# A minibinder for a Myxococcota diguanylate cyclase

The target is a diguanylate cyclase from Myxococcota, possibly a single domain of it. Its binding site is mostly helical, with nonpolar side chains set among polar and charged ones.

Target sequence: MADARTAPTPERLLSIIELQNAIIAAGLNSDEVMTLVVERAGTLTGATGSVVALSEGDEIVTRAASGTARATAGQRTAKASVPSGRAITERGPVRGEDPGTDTLAVPLLYGEAAVGFLEVTSGKPNVFGDDDAETLRLLAQVIAIALHRAYTYPKPRRDVDHDPLTGLGNRRAYEERIEAELARNRRYGHSFSLALLELGGLETAVDRMGQAAGDEAVTEIAQILKRHTRAIDACFRIAADRVSIVLPGTSLDGARILVGRCRAHIVEAKPCDGAITASFGVIEAVAGETTEQITARVNAAISADKSR

The starting minibinder, of 67 residues: GEPTTDELLMQLLTLLRQAFERVMRRPDSESEAAIEAYFANIADLQRAIRTKASKAELRRLLRKYRQ

Modelled complex:
């Protein structure tokens, strides 16, 4: 067939707009874009696993993965040994040959070069069609555009924007992000929510168990938060015992669900042998708020949580 | 003839990609005006798609968005 492109359904077009809006509103870098796209690939195609991988010399590096493929993130594999690598050489969609599953991959095209692939997988055969291939092609374009920007305008790494213990953003990065989110909310009506986590008992646990135990607990909690937040969300350690979570495009109800999930995992982890408690304040931004006003509201919300 | 609904949707897809590219072509420090223009235009398209706007309305939006 000379041209088999299928026009997007209205629902698919809205999903692409929502994806682009989220990327722009949060200012995502190319790695964060790749992470978001693998999650959306699953939603739009019904895939159980998704992978974005980039070609680096003779190797393929998995840069983002979702679902059943999550454990592969960061893996390096010889390019010739990866079946979806054929999308790179053929510059078009390819299917896996395993009769018990379905795998569909498309190339990431940057200018004239195929620099990687986007792949989806199902545990059932024959589930992906031409409309899924077109969906992946559109998602691959979003990734290619983000990679082009990163190539053209590389950001210098600045250690002054992160907390050295946890790798989360620091207080300075938080303040910049909150000001940007409030400006976007005021100007465009793009909503966001803010959560503040306070770790109770940390000072006492450090006095009893030593600084290394406290550091390990805070690091573990940071890892839990990162694992259960989206690529477009951002976490910031703003004090020794406080972590802020900025949730673009998230309602108060959605933020409460996420916080509940994080709280449950922190309780299960029993940091410092269960000596550390987690209190959360959760709010949704109000149009026209200042940084001072939103900060006061989230602080009030965490005080209410501690009283319950 | 006249464009089909599918042809208009493909033109909308091209427009959406171009709008996204205009924002992404700039370094972060220079992107605020492009972001403002993006959201000013994309909201009308979202609304038209949600309400299943007529072919005539889709054509009007395409012309407006292209300048």
């Amino acid at each position: 067939m000379a041209d088999a492109r299928t026009a997007p359904t209205p629902e698919r077009l809205l999903s692409i707009i929502e994806l682009q809006n989220a990327i722009i509103a949060a200012g995502l870098n190319s790695d964060e874009v790749m992470t978001l796209v693998v999650e959306r690939a699953g939603t739009l195609t019904g895939a159980t696993g998704s992978v974005v991988a980039l070609s680096e010399g003779d190797e393929i590096v998995t840069r983002a993965a979702s679902g059943t493929a999550r454990a592969t993130a960061g893996q390096r594999t010889a390019k010739a040994s990866v079946p979806s690598g054929r999308a790179i050489t053929e510059r078009g969609p390819v299917r896996g040959e395993d009769p018990g599953t379905d795998t569909l991959a498309v190339p990431l095209l940057y200018g004239e070069a195929a620099v990687g692939f986007l792949e989806v997988t199902s545990g059932k055969p024959n589930v992906f069609g031409d409309d899924d291939a077109e969906t992946l092609r559109l998602l691959a374009q979003v990734i290619a555009i983000a990679l082009h920007r990163a190539y053209t305008y590389p950001k210098p790494r600045r250690d002054v924007d992160h907390d050295p213990l946890t790798g989360l953003g620091n207080r300075r990065a938080y303040e910049e992000r909150i000001e940007a989110e409030l400006a976007r909310n005021r100007r465009y009506g793009h909503s966001f929510s803010l959560a503040l986590l306070e770790l109770g008992g940390l000072e006492t646990a450090v006095d009893r168990m030593g600084q290394a135990a406290g550091d390990e607990a805070v690091t573990e909690i940071a890892q839990i938060l990162k694992r259960h937040t989206r690529a477009i969300d951002a976490c910031f350690r703003i004090a020794a015992d406080r972590v802020s979570i900025v949730l673009p495009g998230t309602s108060l109800d959605g933020a409460r669900i996420l916080v509940g999930r994080c709280r449950a995992h922190i309780v299960e982890a029993k940091p410092c042998d269960g000596a550390i408690t987690a209190s959360f304040g959760v709010i949704e931004a109000v149009a026209g708020e200042t940084t001072e006003q939103i900060t006061a509201r989230v602080n009030a919300a965490i005080s209410a949580d501690k009283s319950r | 003839g006249e464009p089909t609904t599918d042809e208009l949707l493909m033109q909308l897809l091209t427009l959406l990609r171009q709008a996204f590219e205009r924002v992404m072509r700039r370094p972060d420090s220079e992107s605020e005006a492009a972001i403002e223009a993006y959201f000013a235009n994309i909201a009308d398209l979202q609304r038209a798609i949600r309400t299943k706007a007529s072919k005539a309305e889709l054509r009007r939006l395409l012309r407006k968005y292209r300048q």

The binder meets the site with its first two helices and the loop between them. All structures here are computed, so every effect on binding is a prediction rather than a measurement. Each trial makes one or two swaps in the incumbent, the best design so far, and is compared with it.

## The loop and the adjoining helix

Is binding diminished with isoleucine in place of the binder's Pro27? Yes, predicted binding is diminished, and the incumbent stays. The loop proline rests against target Tyr153, whereas isoleucine meets target Tyr110 and His148, with a backbone hydrogen bond to the latter. The binder also sits differently, suggesting that the rigid proline helps set its placement.

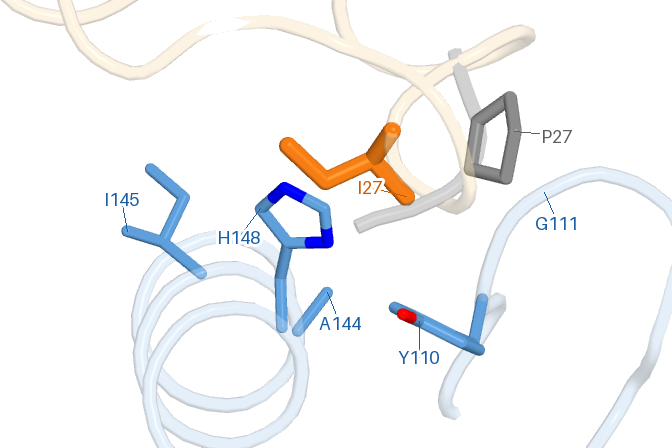
Isoleucine (orange) in place of binder Pro27 (gray), with target Tyr110, Ile145 and His148 in blue and the old binder laid onto the new pose. Only one of the repeated predictions is pictured each time, with dashes for its possible hydrogen bonds; only those that persist from model to model count as bonds in the text.

Does leucine in place of Arg26 render the binder less effective? No, it is predicted to bind more effectively, and this variant becomes the incumbent. Either loop residue hydrogen-bonds to target Arg149 through its backbone, so the benefit may be indirect. Binder Met24 gains its own backbone bond to that arginine, and binder Arg17 gains hydrogen bonds to target Gln20 and the backbone of target Leu138.

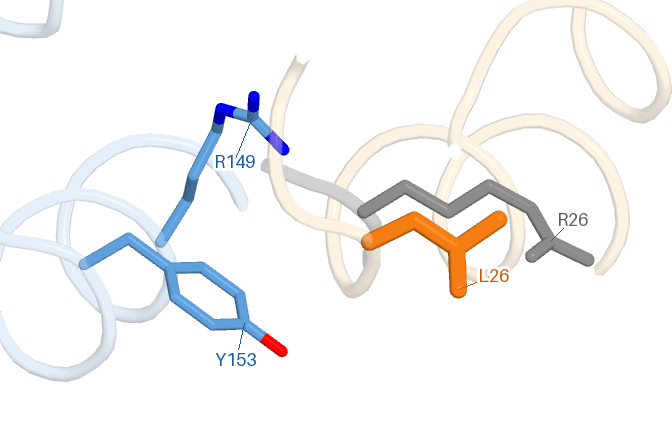
Leucine in place of binder Arg26, with target Arg149 and Tyr153.

Do threonine in place of Arg17 and tyrosine in place of Arg25 strengthen the binder's hold? No, modelled binding gets weaker, and neither helix 1 swap is kept. The short threonine retains the bond to target Gln20 but loses those to Gln141 and Leu138. Tyrosine spreads across target His148, Arg149, Thr152 and Tyr153, while the binder's loop loses contacts with target Arg149 and Tyr153. The ring may compete with the loop, though either swap could be responsible.

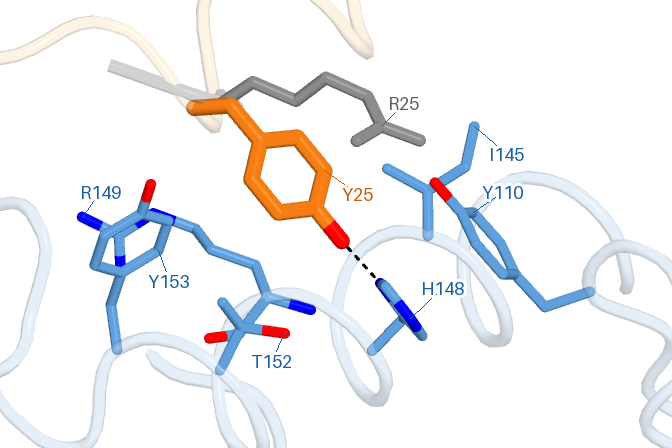
Tyrosine in place of binder Arg25, with target His148, Arg149, Thr152 and Tyr153 and the old binder overlaid.

Does the binder bind better with serine in place of Arg25 and isoleucine in place of Leu45? Yes, predicted binding goes up, and both swaps carry forward. Serine preserves the backbone hydrogen bond to target Tyr153, which needs no long side chain. On helix 2, isoleucine only grazes target Ile17, where leucine sat snugly. These contacts do not explain the gain.

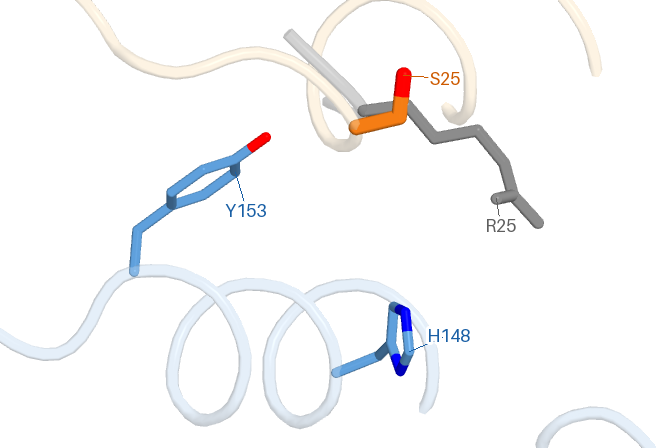
Serine in place of binder Arg25, with target His148 and Tyr153.

## The faces of helices 1 and 2

Is binding up, down or flat with alanine in place of the binder's Met10? Down, in the prediction, so methionine stays. It lies against target Ala7, while the small alanine finds no lasting partner. Further along helix 1, binder Arg17 loses its hydrogen bonds to the target. New contacts by binder Leu13 and Glu36 apparently fail to compensate.

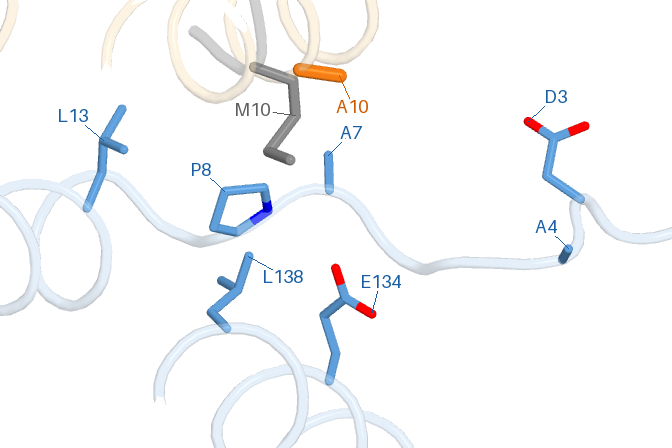
Alanine in place of binder Met10, with target Ala7, Pro8, Leu13 and Leu138.

What do tyrosine in place of Leu13 and alanine in place of Ile42 do to the binder's affinity? They raise predicted affinity, and both join the incumbent. Leucine on helix 1 touches target Leu138; tyrosine also reaches target Leu13, Ile16 and Ile17 and hydrogen-bonds to Gln20. A ring tipped with a hydroxyl plausibly suits this greasy patch with its polar edge. Binder Met10 also shifts from target Ala7 to Leu138. On helix 2, alanine largely gives up isoleucine's contact with target Ile17 and Asn21. It might make room for the ring, but neither swap can be credited alone.

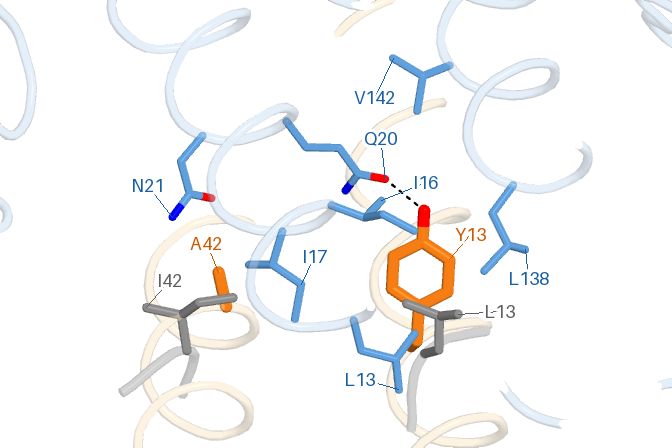
Tyrosine in place of binder Leu13 and alanine in place of Ile42, with target Ile16, Ile17, Gln20, Asn21 and Leu138.

Is binding diminished with glutamine in place of the binder's Ser25 and threonine in place of its Phe39? No, computed binding is about the same, and the incumbent stands. Glutamine keeps the backbone bond to target Tyr153 and adds a hydrogen bond to Tyr110. Threonine abandons the phenylalanine's broad contact with target Asn21, Ile24, Ala25, Tyr188 and His190. Either that ring contributes little, or the glutamine offsets its loss.

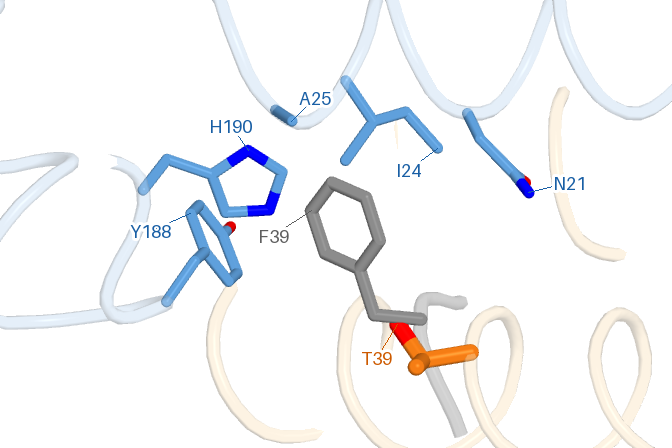
Threonine in place of binder Phe39, with target Asn21, Ile24, Tyr188 and His190.

Does alanine in place of Leu9 make the binder less effective? No, it is expected to bind about equally well, and the swap is not adopted. Leucine leans on target Pro10, while alanine merely brushes target Leu13. This contact early in helix 1 seems to bear little load.

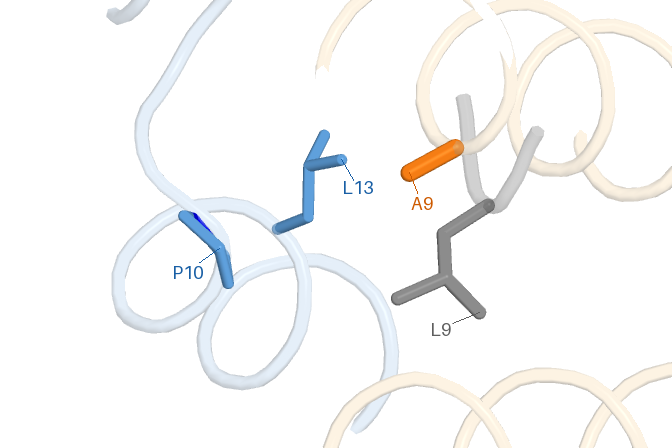
Alanine in place of binder Leu9, with target Pro10 and Leu13.

Does aspartate in place of Arg17 strengthen the binder's grip? No, modelled binding stays roughly where it was, and arginine remains. Aspartate keeps a hydrogen bond to target Gln141 and adds one to Gln20, as binder Tyr38 loses its bond to that same residue. Glutamine can both donate and accept hydrogen bonds, which may explain why reversing the charge is tolerated.

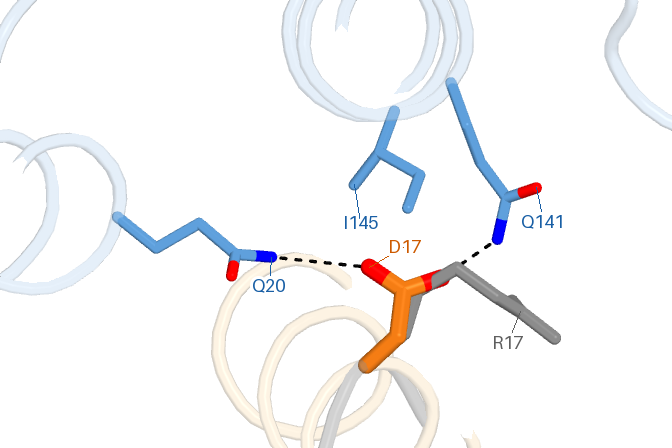
Aspartate in place of binder Arg17, with target Gln20, Gln141 and Ile145.

Does valine in place of Phe20 make the binder bind better? No, it is predicted to bind worse, and the swap is dropped. The ring on helix 1 nestles among target Gln20, Ile23, Ile24, Val142 and Ile145. Valine misses target Ile23 and Val142, and binder Met24 also loses touch with target Ile23. The smaller side chain probably underfills this largely hydrophobic pocket.

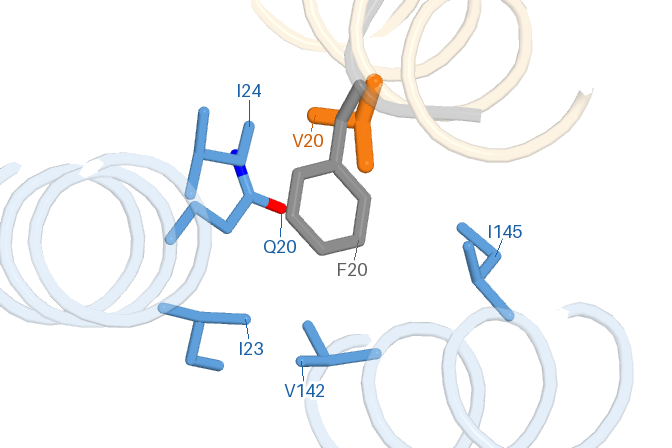
Valine in place of binder Phe20, with target Ile23, Ile24, Val142 and Ile145.

## Around the loop and out to helix 3

Up, down or flat: where does binding go with proline in place of the binder's Glu21 and leucine in place of its Pro27? Far down, by prediction, leaving the incumbent unchanged. The new proline still touches target Ile145 but lacks glutamate's hydrogen bond to Tyr110. Leucine trades target Tyr153 for Ile24 and Arg149, and binder Ser25 and Leu26 lose their backbone bonds to the target. Adding proline to a helix and removing it from a loop could each distort this corner.

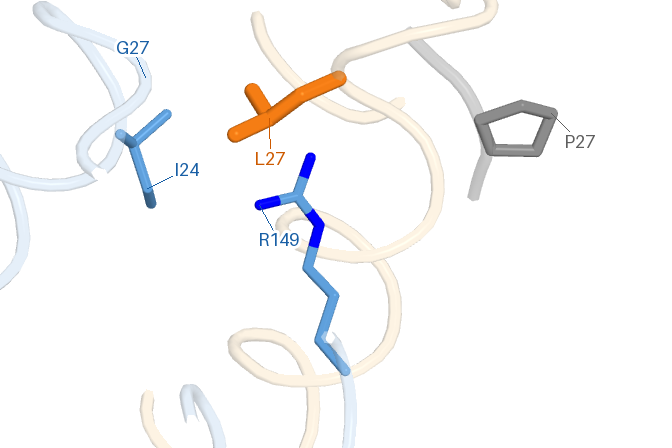
Leucine in place of binder Pro27, with target Ile24 and Arg149 and the old binder overlaid.

What happens to affinity with tryptophan in place of the binder's Met24 and isoleucine in place of its Arg50? Computed affinity falls, and neither swap is kept. Tryptophan retains methionine's target partners, Ile23, Ile145, Ala146 and Arg149, and adds Val33, but binder Ser25, Glu32 and Ile35 lose contacts. On helix 2, isoleucine forfeits arginine's salt bridge to target Glu18 and most of its contact with Leu14. Crowding, the lost charge or both may be responsible.

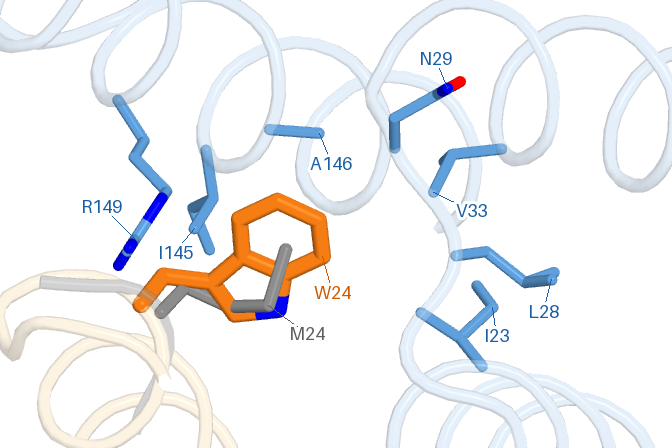
Tryptophan in place of binder Met24, with target Ile23, Val33, Ile145 and Arg149 and the old binder overlaid.

Is binding diminished with isoleucine in place of the binder's Leu62? No, predicted binding is essentially unchanged, as is the incumbent. Neither residue makes lasting contact with the target from helix 3, and binder Arg50 slips off target Leu14 at no apparent cost.

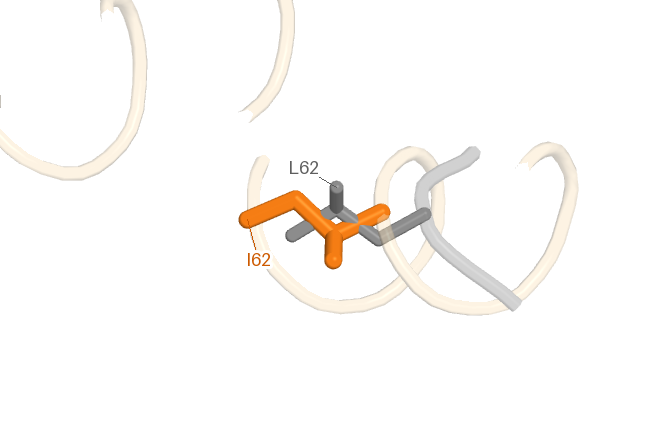
Isoleucine in place of binder Leu62, with no target residue near enough to draw.

Do phenylalanine in place of Pro27 and leucine in place of Ile35 render the binder less effective? Yes, modelled binding is far weaker, and both are discarded. Phenylalanine keeps contact with target Tyr153 and adds Pro156, but binder Leu26 and Asp28 lose their bonds to target Arg149. On helix 2, isoleucine fits against target Ile24 and Tyr188, whereas leucine only skims Ile24. Both a reshaped loop and looser packing may contribute.

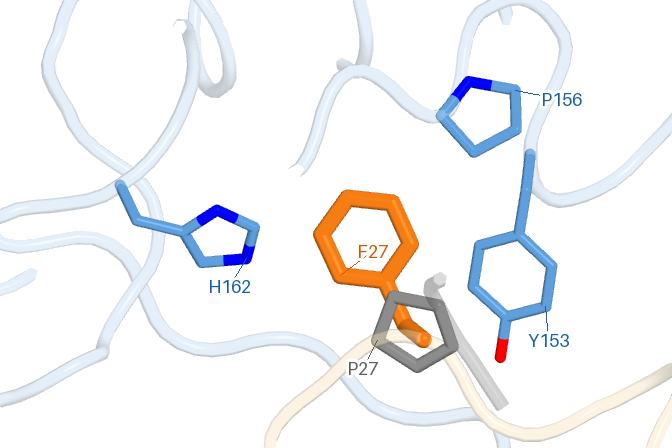
Phenylalanine in place of binder Pro27, with target Tyr153 and Pro156 and the old binder overlaid.

## The whole interface

The best design carries tyrosine in place of Leu13, serine in place of Arg25, leucine in place of Arg26, alanine in place of Ile42 and isoleucine in place of Leu45. It is predicted to bind far better than the start, and its interface is modelled with confidence.

Its sequence: GEPTTDELLMQLYTLLRQAFERVMSLPDSESEAAIEAYFANAADIQRAIRTKASKAELRRLLRKYRQ

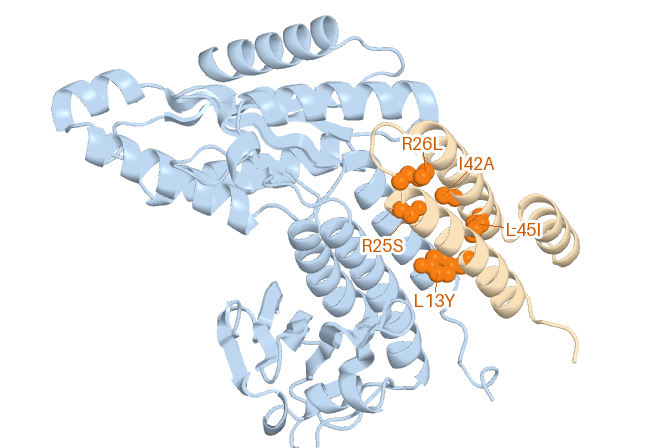
The final complex, with the target pale blue, the binder pale orange and side chains that differ from the start as orange spheres.

On the binder's helix 1, the predictions favor substantial nonpolar side chains: methionine over alanine at 10, and phenylalanine over valine at 20. They also favor binder Tyr13, which combines packing with a hydrogen bond, paired with Ala42, and Ser25 paired with Ile45. In the loop, they prefer leucine to arginine at 26 and a rigid proline at 27, with the bonds to target Arg149 intact. Binder positions 9, 17 and 62 tolerate the single swaps tried. The acidic binder residues Asp28, Glu32 and Glu36 pair with the target's positive charges, though their importance is untested.

The predictions argue against shrinking binder Met10 or Phe20 and against replacing Pro27. With less certainty, because these swaps come in pairs, they also disfavor proline at 21, bulky rings at 24 or 25, leucine at 35 and losing the positive charge at 50.